The target is a bacterial DUF1491 domain-containing protein: MADDRLPTWLYLEGHLKTLDQQAVYYYIHQRGAPASGLILLKINPLDGTALLMTQQRDLDGVMGWMRLMKGEAVPDAEADAYIRRAMDRDPDLWVIEIEDKNKKNPFEGKVF

The starting design is an antibody Fv: VH: QVQLQESGPGLVKPSETLSLTCTVSGFSVGNYEMHWVRQAPGKGLEWLGVIFLSGRINYNTPFTSRLTISVDTSKNQFSLKLSSVTAADTAVYYCARGFDSGAQHWGQGTLVTVSS VL: EIVLTQSPDFQSVTPKEKVTITCRASQSVKDNLHWYQQKPDQSPKLLIKHASELESGIPSRFSGSGSGTDFTLTINSLEAEDAATYYCQQTSGSKDTFGQGTKLEIK

The predicted pose of the binder on its target:
């Protein structure tokens, strides 16, 4: 299946600008491969925990999101340790944090 | 059910290219760290290389000139080619799925013998 | 390259004893150190991840400790089925390595 979606850097630029306009706090922990890097997302609901999600494709090649840590929000320090390990291993990965009290993923795609 | 299965010829002649395929099910091969590891008879585990979530590929240093790792997401396959083999490349070859926590799922392994 | 050196290479052990296997890294791997069990003609089986986290389904007699460069796998009360070869693995950075292995046999 052909994939003609935007380069990752441009996709993120558009969405993060929208978050700025909505006064939603975000942080870029790591900038990855500009064209094809996948996104690791930390959602911080400001309660001492965090939800981790990573981009994945379904069997039809459609990009979506998988919850990490068995789909559970984990203590913030545990999420940060995961992120540090991921960044140490793979410099091509994009790592983005957002604040959202409802644990809402602002990016497009189904959640598996 | 997460499953990994190595396949390929069990016998390869010296100087030729060893080719193996890992066919996976229960997950998409492009979504996880996928590793090749081998074990010579009576010896320890030797890490060969990985493809990361991002698609980045890294090889163990002694193998960088001879080893090629690739994925075919449409066939859900993870492959290895090792050129210019010698008897020292005789081993059981494993594919394994990891993430950040080591390899939780392994194939059964396939023995490849390099012999004239 | 990060080299992992296990000790001992081989140990003959009595059931119900406490067994300790060490893994020393040539440079810090923080907690990115994992332990595997391998029985003859079987694939490796993950026991301990991130130095001290017990993998699901692994008996609680197994434990891990350490950080940085010095790590220990402990079997608190050895059972006959624990006779196997044990490997440490580091996943710090983008290239992995394994220790040389420690073979445990039952007396």

All structures and binding effects described here come from computation, not measurement. Binder residues carry H: or L: for the heavy or light chain, target residues have no prefix, and numbering is sequential along each chain.

The Fv sits against a target helix bearing Tyr82, Arg85 and Arg89, and the loop that follows it. Arg89 forms salt bridges with H:Glu33 and L:Asp96 and hydrogen bonds with the backbone of L:Thr91 and L:Gly93. Arg85 pairs with H:Asp100 and lies against L:Asn32 and L:His50. In CDR-H2, H:Phe52, H:Ser54 and H:Arg56 cover the stretch from Arg89 to Asp92. H:Phe99 rests on Leu68 and Tyr82, while H:Asn31 meets a strand at Gln56 and Arg57. Each step modifies the template, meaning the best design so far.

## Step 1: CDR-L1 and CDR-L3

L:Asn32Tyr/L:Gly93Leu is predicted to bind more weakly than the starting design, which remains the template. The original residues contact Arg85 and Arg89, respectively. The variant cannot be placed reliably on the target, so its contacts are unknown, and neither mutation can be blamed alone.

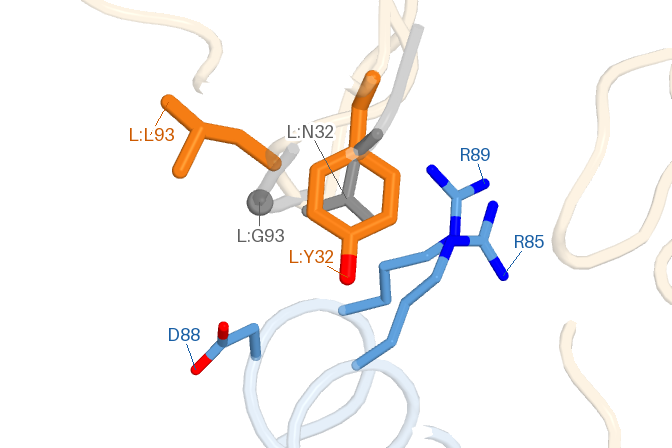
L:Asn32Tyr/L:Gly93Leu near Arg85, Asp88 and Arg89, with old side chains gray, new ones orange and target residues blue. Each close-up shows one of several predicted models, with close polar atoms joined by dashes; the description keeps to bonds found in a majority of the models.

## Step 2: Light position 30

L:Lys30Tyr is a far poorer predicted binder and is dropped. The lysine only grazes Asp88, and the variant's pose is uncertain, so contacts do not explain the size of the loss. Removing a positive charge near the aspartate may contribute.

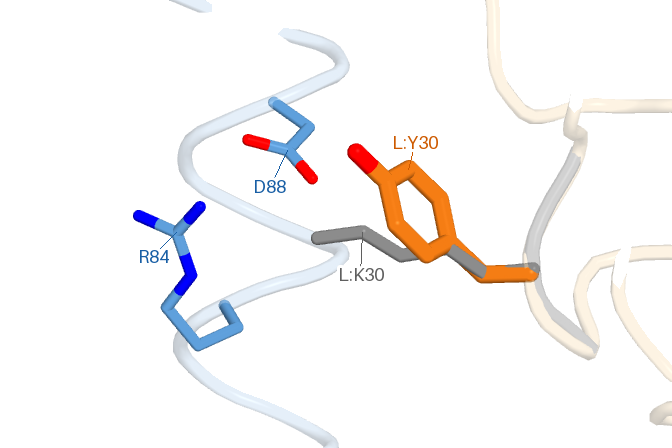
L:Lys30Tyr beside Arg84 and Asp88, with the variant overlaid on the template's pose.

## Step 3: Neighbors in CDR-H2

H:Leu53Pro/H:Ser54Thr is predicted to bind much more tightly and becomes the template. Position 53 makes little contact before or after. H:Thr54 keeps serine's side-chain hydrogen bond to Asp90, though not the backbone one, and extends its packing from Asp92 to Leu38, Asp90 and Leu93. The added methyl plausibly fills space beside the leucines, while proline may stiffen the loop, but their contributions are not separated.

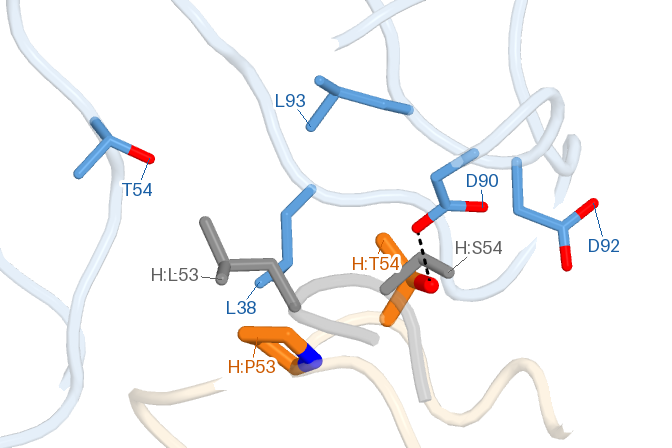
H:Leu53Pro/H:Ser54Thr with the target's Leu38, Thr54, Asp90, Asp92 and Leu93.

## Step 4: CDR-H2 and CDR-L3

With H:Pro53Leu/H:Thr54Ile/L:Gly93Met, the design is predicted to bind far worse, and the template stands. Isoleucine is branched like threonine but lacks the hydroxyl. It loses the Asp90 hydrogen bond and packs only against Asp92, and H:Phe52 also leaves Asp90. H:Leu53 rests on Leu38, and L:Met93 preserves the backbone bond to Arg89. The disruption around Asp90 seems the likeliest cause, although no mutation is isolated.

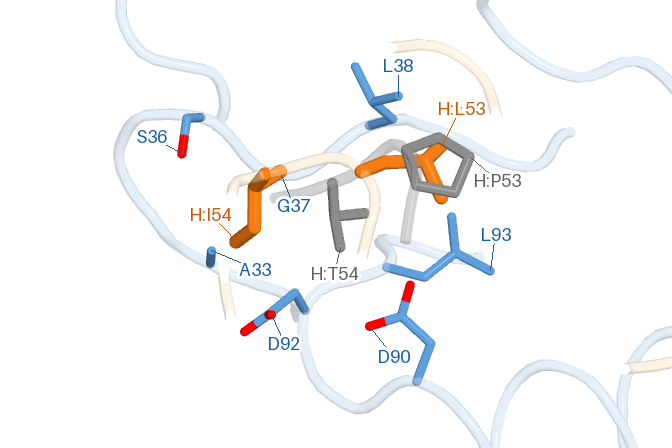
H:Pro53Leu/H:Thr54Ile near Leu38, Asp90, Asp92 and Leu93.

## Step 5: Heavy position 56

H:Arg56Lys is predicted to diminish binding, so arginine stays. Lysine still lies along Asp90, Pro91 and Asp92, but the salt bridge to Asp92 disappears. Positive charge alone appears insufficient here, and the pairing probably needs the reach and shape of arginine's guanidinium group.

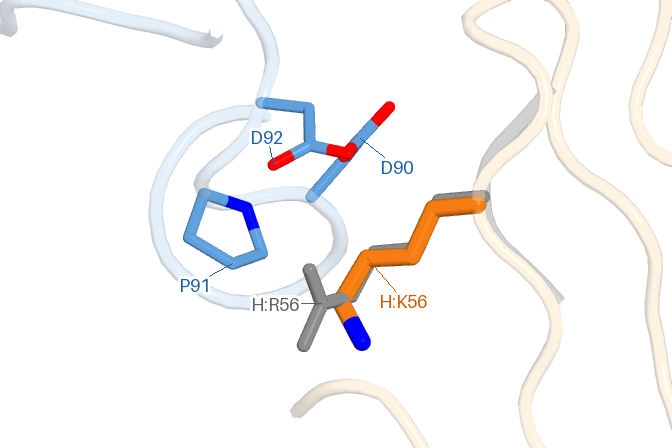
H:Arg56Lys alongside Asp90, Pro91 and Asp92.

## Step 6: An aromatic and two charges

H:Tyr32Phe/L:Lys30Arg/L:Asp96Ser is predicted to bind about as well as the template and is not adopted. L:Arg30 gains a salt bridge to Asp88 but also lies against the like-charged Arg84. L:Ser96 gives up the bridge to Arg89, and H:Phe32 remains peripheral. Gains and losses may cancel, or each may simply be small.

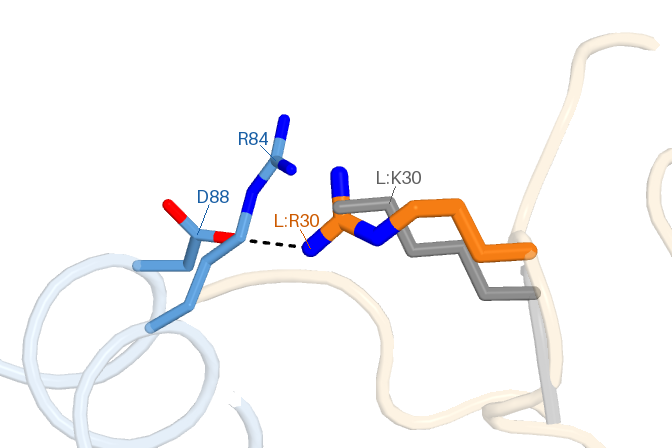
L:Lys30Arg with Arg84 and Asp88.

## Step 7: Heavy 54 and light 93

H:Thr54Asn/L:Gly93Glu makes a poorer predicted binder and is set aside. Asparagine touches Leu38 but loses threonine's Asp90 hydrogen bond and its other packing. L:Glu93 retains the backbone bond to Arg89, though H:Phe52 no longer packs there. Polarity alone seems not to replace threonine's fit, but the glutamate may share responsibility.

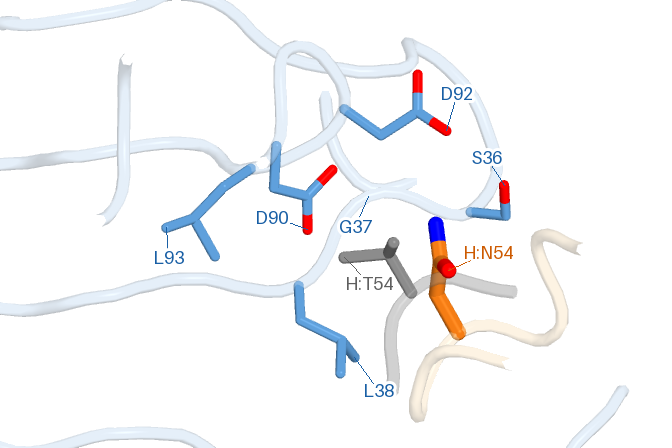
H:Thr54Asn near Leu38, Asp90, Asp92 and Leu93.

## Step 8: Light position 32

L:Asn32Ser is predicted to boost binding and is carried forward. Asparagine lies against Arg85, whereas the smaller serine hardly reaches it, and neighboring L:Asp31 now forms a salt bridge with that arginine. Shortening the side chain may give this charge pair room to meet.

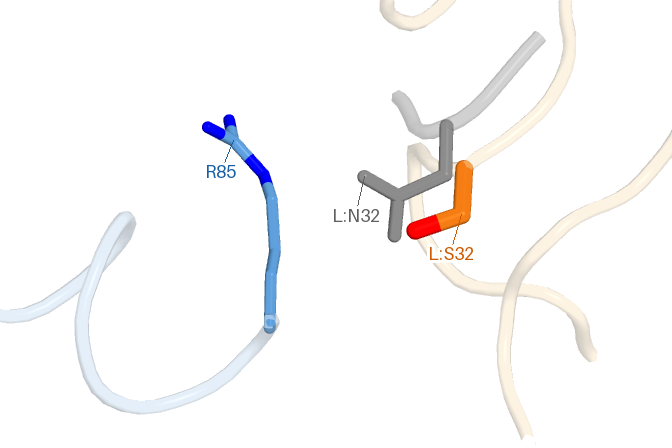
L:Asn32Ser beside Arg85.

## Step 9: Light position 30 again

L:Lys30Ile is predicted to bind much more weakly, so lysine is retained. In the current template it forms a salt bridge with Asp88, despite nearby Arg84. Isoleucine instead lies against Met69, Ala81 and Tyr82 in a shifted pose, where H:Asn31 loses Gln56 and Arg57 and H:Thr54 loses Leu38. Together with the tyrosine and arginine variants, this suggests that a positive charge here helps position the Fv.

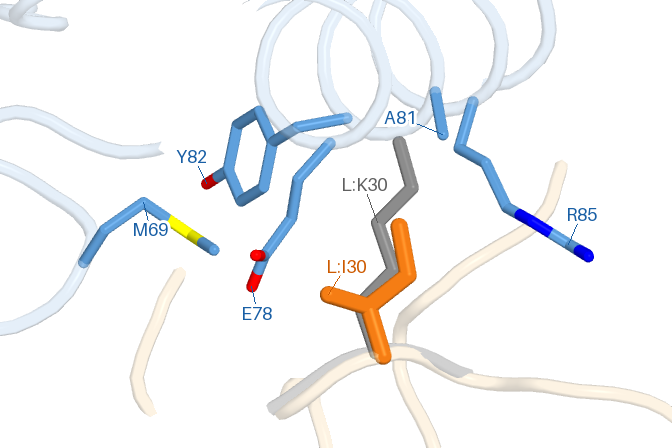
L:Lys30Ile near Met69, Ala81 and Tyr82, with the old binder overlaid on the new pose.

## Step 10: Across the heavy-chain loops

H:Ser28Leu/H:Asn58Ser/H:Gly98Ala is a better predicted binder and becomes the template. Where serine only brushes Arg57 and Leu59, H:Leu28 packs against both. Neither H:Ser58 nor H:Ala98 contacts the target consistently. Elsewhere, H:Asn31 adds a backbone hydrogen bond to Gln56 and L:Thr91 settles against Arg89, while H:Phe99 leaves Tyr82. Leucine's nonpolar contact is the most direct explanation, but the other mutations could act through loop shape.

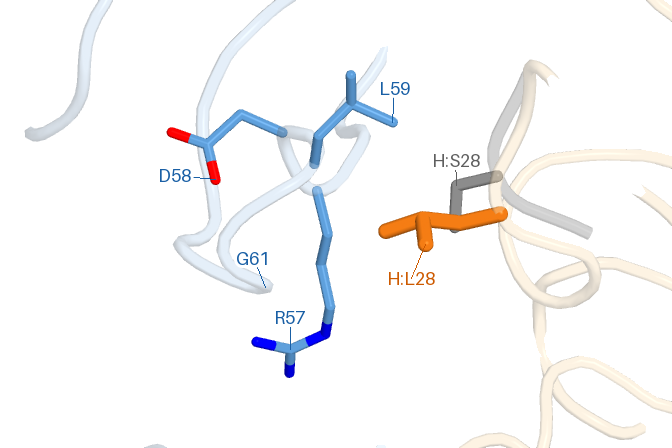
H:Ser28Leu with Arg57, Asp58, Leu59 and Gly61.

## Step 11: Larger light-chain side chains

L:His50Trp/L:Thr91Arg/L:Gly93Tyr leaves predicted binding about the same, and the template is kept. Tryptophan covers Arg85 without histidine's hydrogen bond, and Arg85 trades its salt bridge with H:Asp100 for one with L:Glu53. Positions 91 and 93 keep their backbone bonds to Arg89, which may explain why even the like charge of L:Arg91 is tolerated.

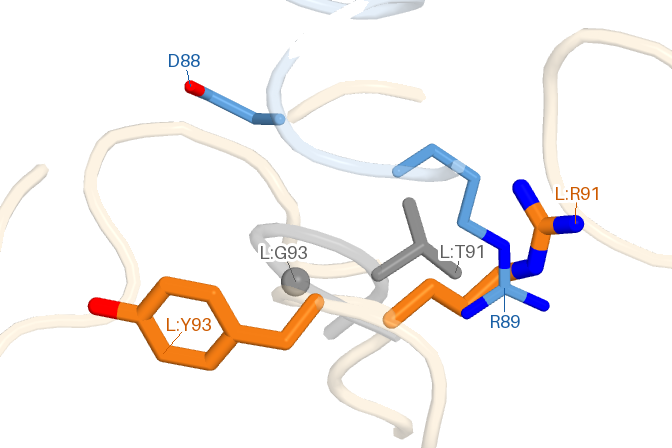
L:Thr91Arg/L:Gly93Tyr beside Asp88 and Arg89.

## Step 12: Light position 96

L:Asp96Ala is a comparable predicted binder and is not carried forward. Its salt bridge to Arg89 is gone, along with the bridges from L:Lys30 and L:Asp31 and the backbone bond from L:Thr91. New backbone bonds, from L:Gly93 to Asp88 and L:Lys95 to Arg89, may compensate. As in step 6, the aspartate looks dispensable.

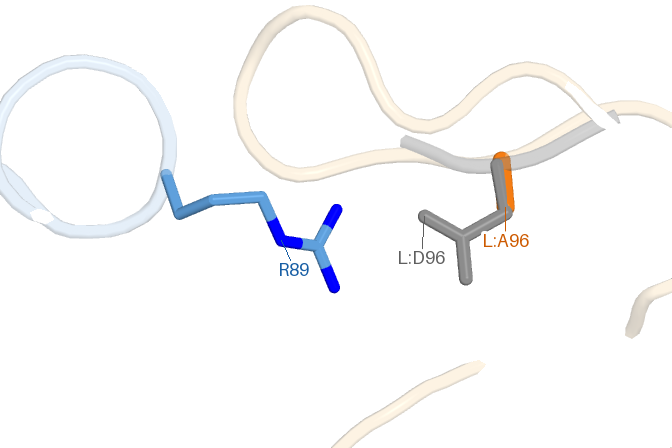
L:Asp96Ala next to Arg89.

## Step 13: Heavy position 32

On its own, H:Tyr32Phe has essentially no effect on predicted binding, and tyrosine stays. Either ring only skims Gln56, so the hydroxyl appears to add little to the interface.

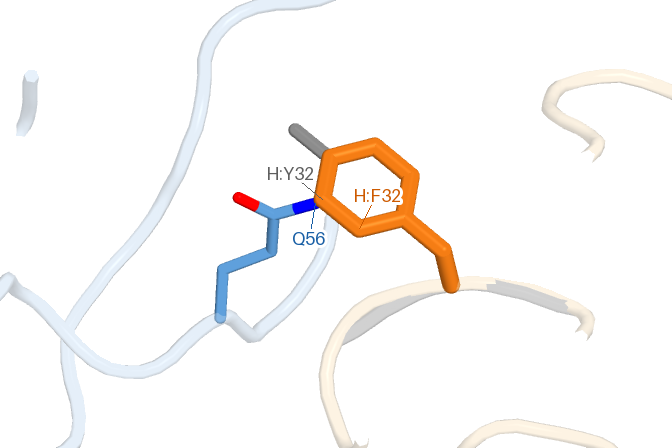
H:Tyr32Phe near Gln56.

## Step 14: Heavy 52 and light 31

H:Phe52Glu/L:Asp31Trp is predicted to diminish binding sharply and is discarded. In the template, the phenylalanine lies over Arg89 and Asp90, and the aspartate pairs with Arg85. No dependable pose emerges for the variant. Replacing a ring with an acid beside Asp90 could be costly, as could exchanging a salt bridge for a bulky indole.

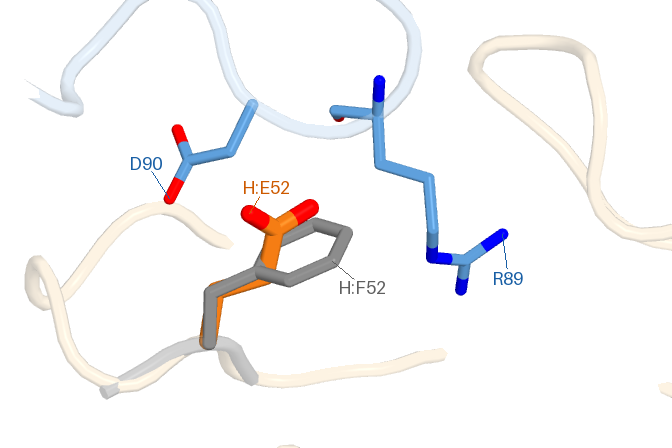
H:Phe52Glu by Arg89 and Asp90, with the variant overlaid on the template's pose.

## Step 15: Light position 93

L:Gly93Tyr is predicted to bind about equally well, leaving the template unchanged. Tyrosine keeps the backbone bond to Arg89 and adds packing against Asp88, while L:Asp31 loses its bridge to Arg85. Since a large residue fits, bulk at this position alone is unlikely to explain steps 1, 4 and 7.

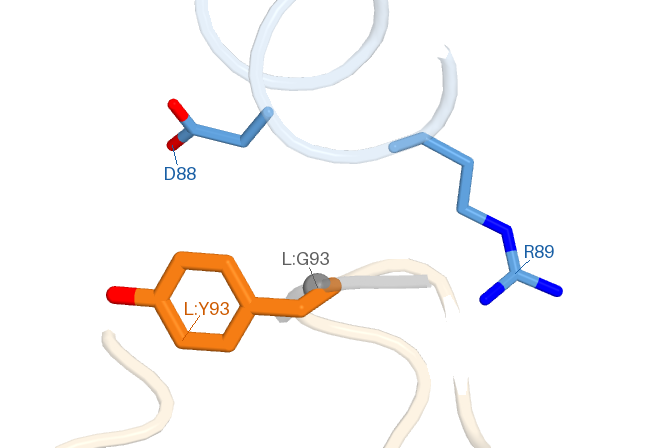
L:Gly93Tyr with Asp88 and Arg89.

## The final design and what the target wants

The best design comes from step 10 and is predicted to bind far more tightly than the start. It carries H:Ser28Leu/H:Leu53Pro/H:Ser54Thr/H:Asn58Ser/H:Gly98Ala/L:Asn32Ser, and its interface is modelled with confidence.

Its sequence is: VH: QVQLQESGPGLVKPSETLSLTCTVSGFLVGNYEMHWVRQAPGKGLEWLGVIFPTGRISYNTPFTSRLTISVDTSKNQFSLKLSSVTAADTAVYYCARAFDSGAQHWGQGTLVTVSS VL: EIVLTQSPDFQSVTPKEKVTITCRASQSVKDSLHWYQQKPDQSPKLLIKHASELESGIPSRFSGSGSGTDFTLTINSLEAEDAATYYCQQTSGSKDTFGQGTKLEIK

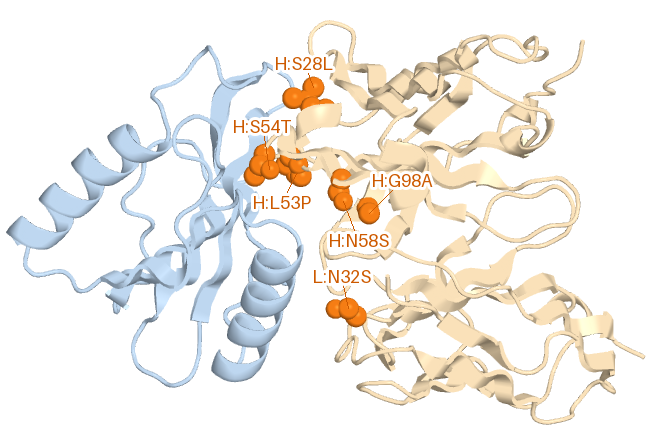
The final complex, with the target pale blue, the binder pale orange and side chains that differ from the start as orange spheres.

The predictions favor a close CDR-H2 fit from Arg89 to Leu93. That means an aromatic ring at H:52, arginine at H:56 to pair with Asp92, and threonine at H:54 to combine an Asp90 hydrogen bond with packing against Leu38 and Leu93. The threonine is favored together with proline at H:53. Likewise, leucine at H:28, covering Arg57 and Leu59, is favored as a set with H:Ser58 and H:Ala98.

Along the helix, the predictions favor complementary charges: a positive side chain at L:30 for Asp88, acids at L:31 and H:100 for Arg85 with a small serine at L:32, and H:Glu33 plus the CDR-L3 backbone for Arg89. H:Asn31 holds the strand, and H:Phe99 supplies hydrophobic contact with Met66 and Leu68. The case for these two, H:Glu33 and H:Asp100 rests on modelled contacts alone, since none is mutated.

There is some latitude at H:32, L:93 and L:96. The predictions argue against uncharged, hydrophobic replacements at L:30 and lysine at H:56. Less certainly, because the evidence comes from combined mutations, they also disfavor isoleucine or asparagine at H:54, an acid at H:52, and bulky aromatics at L:31 or L:32.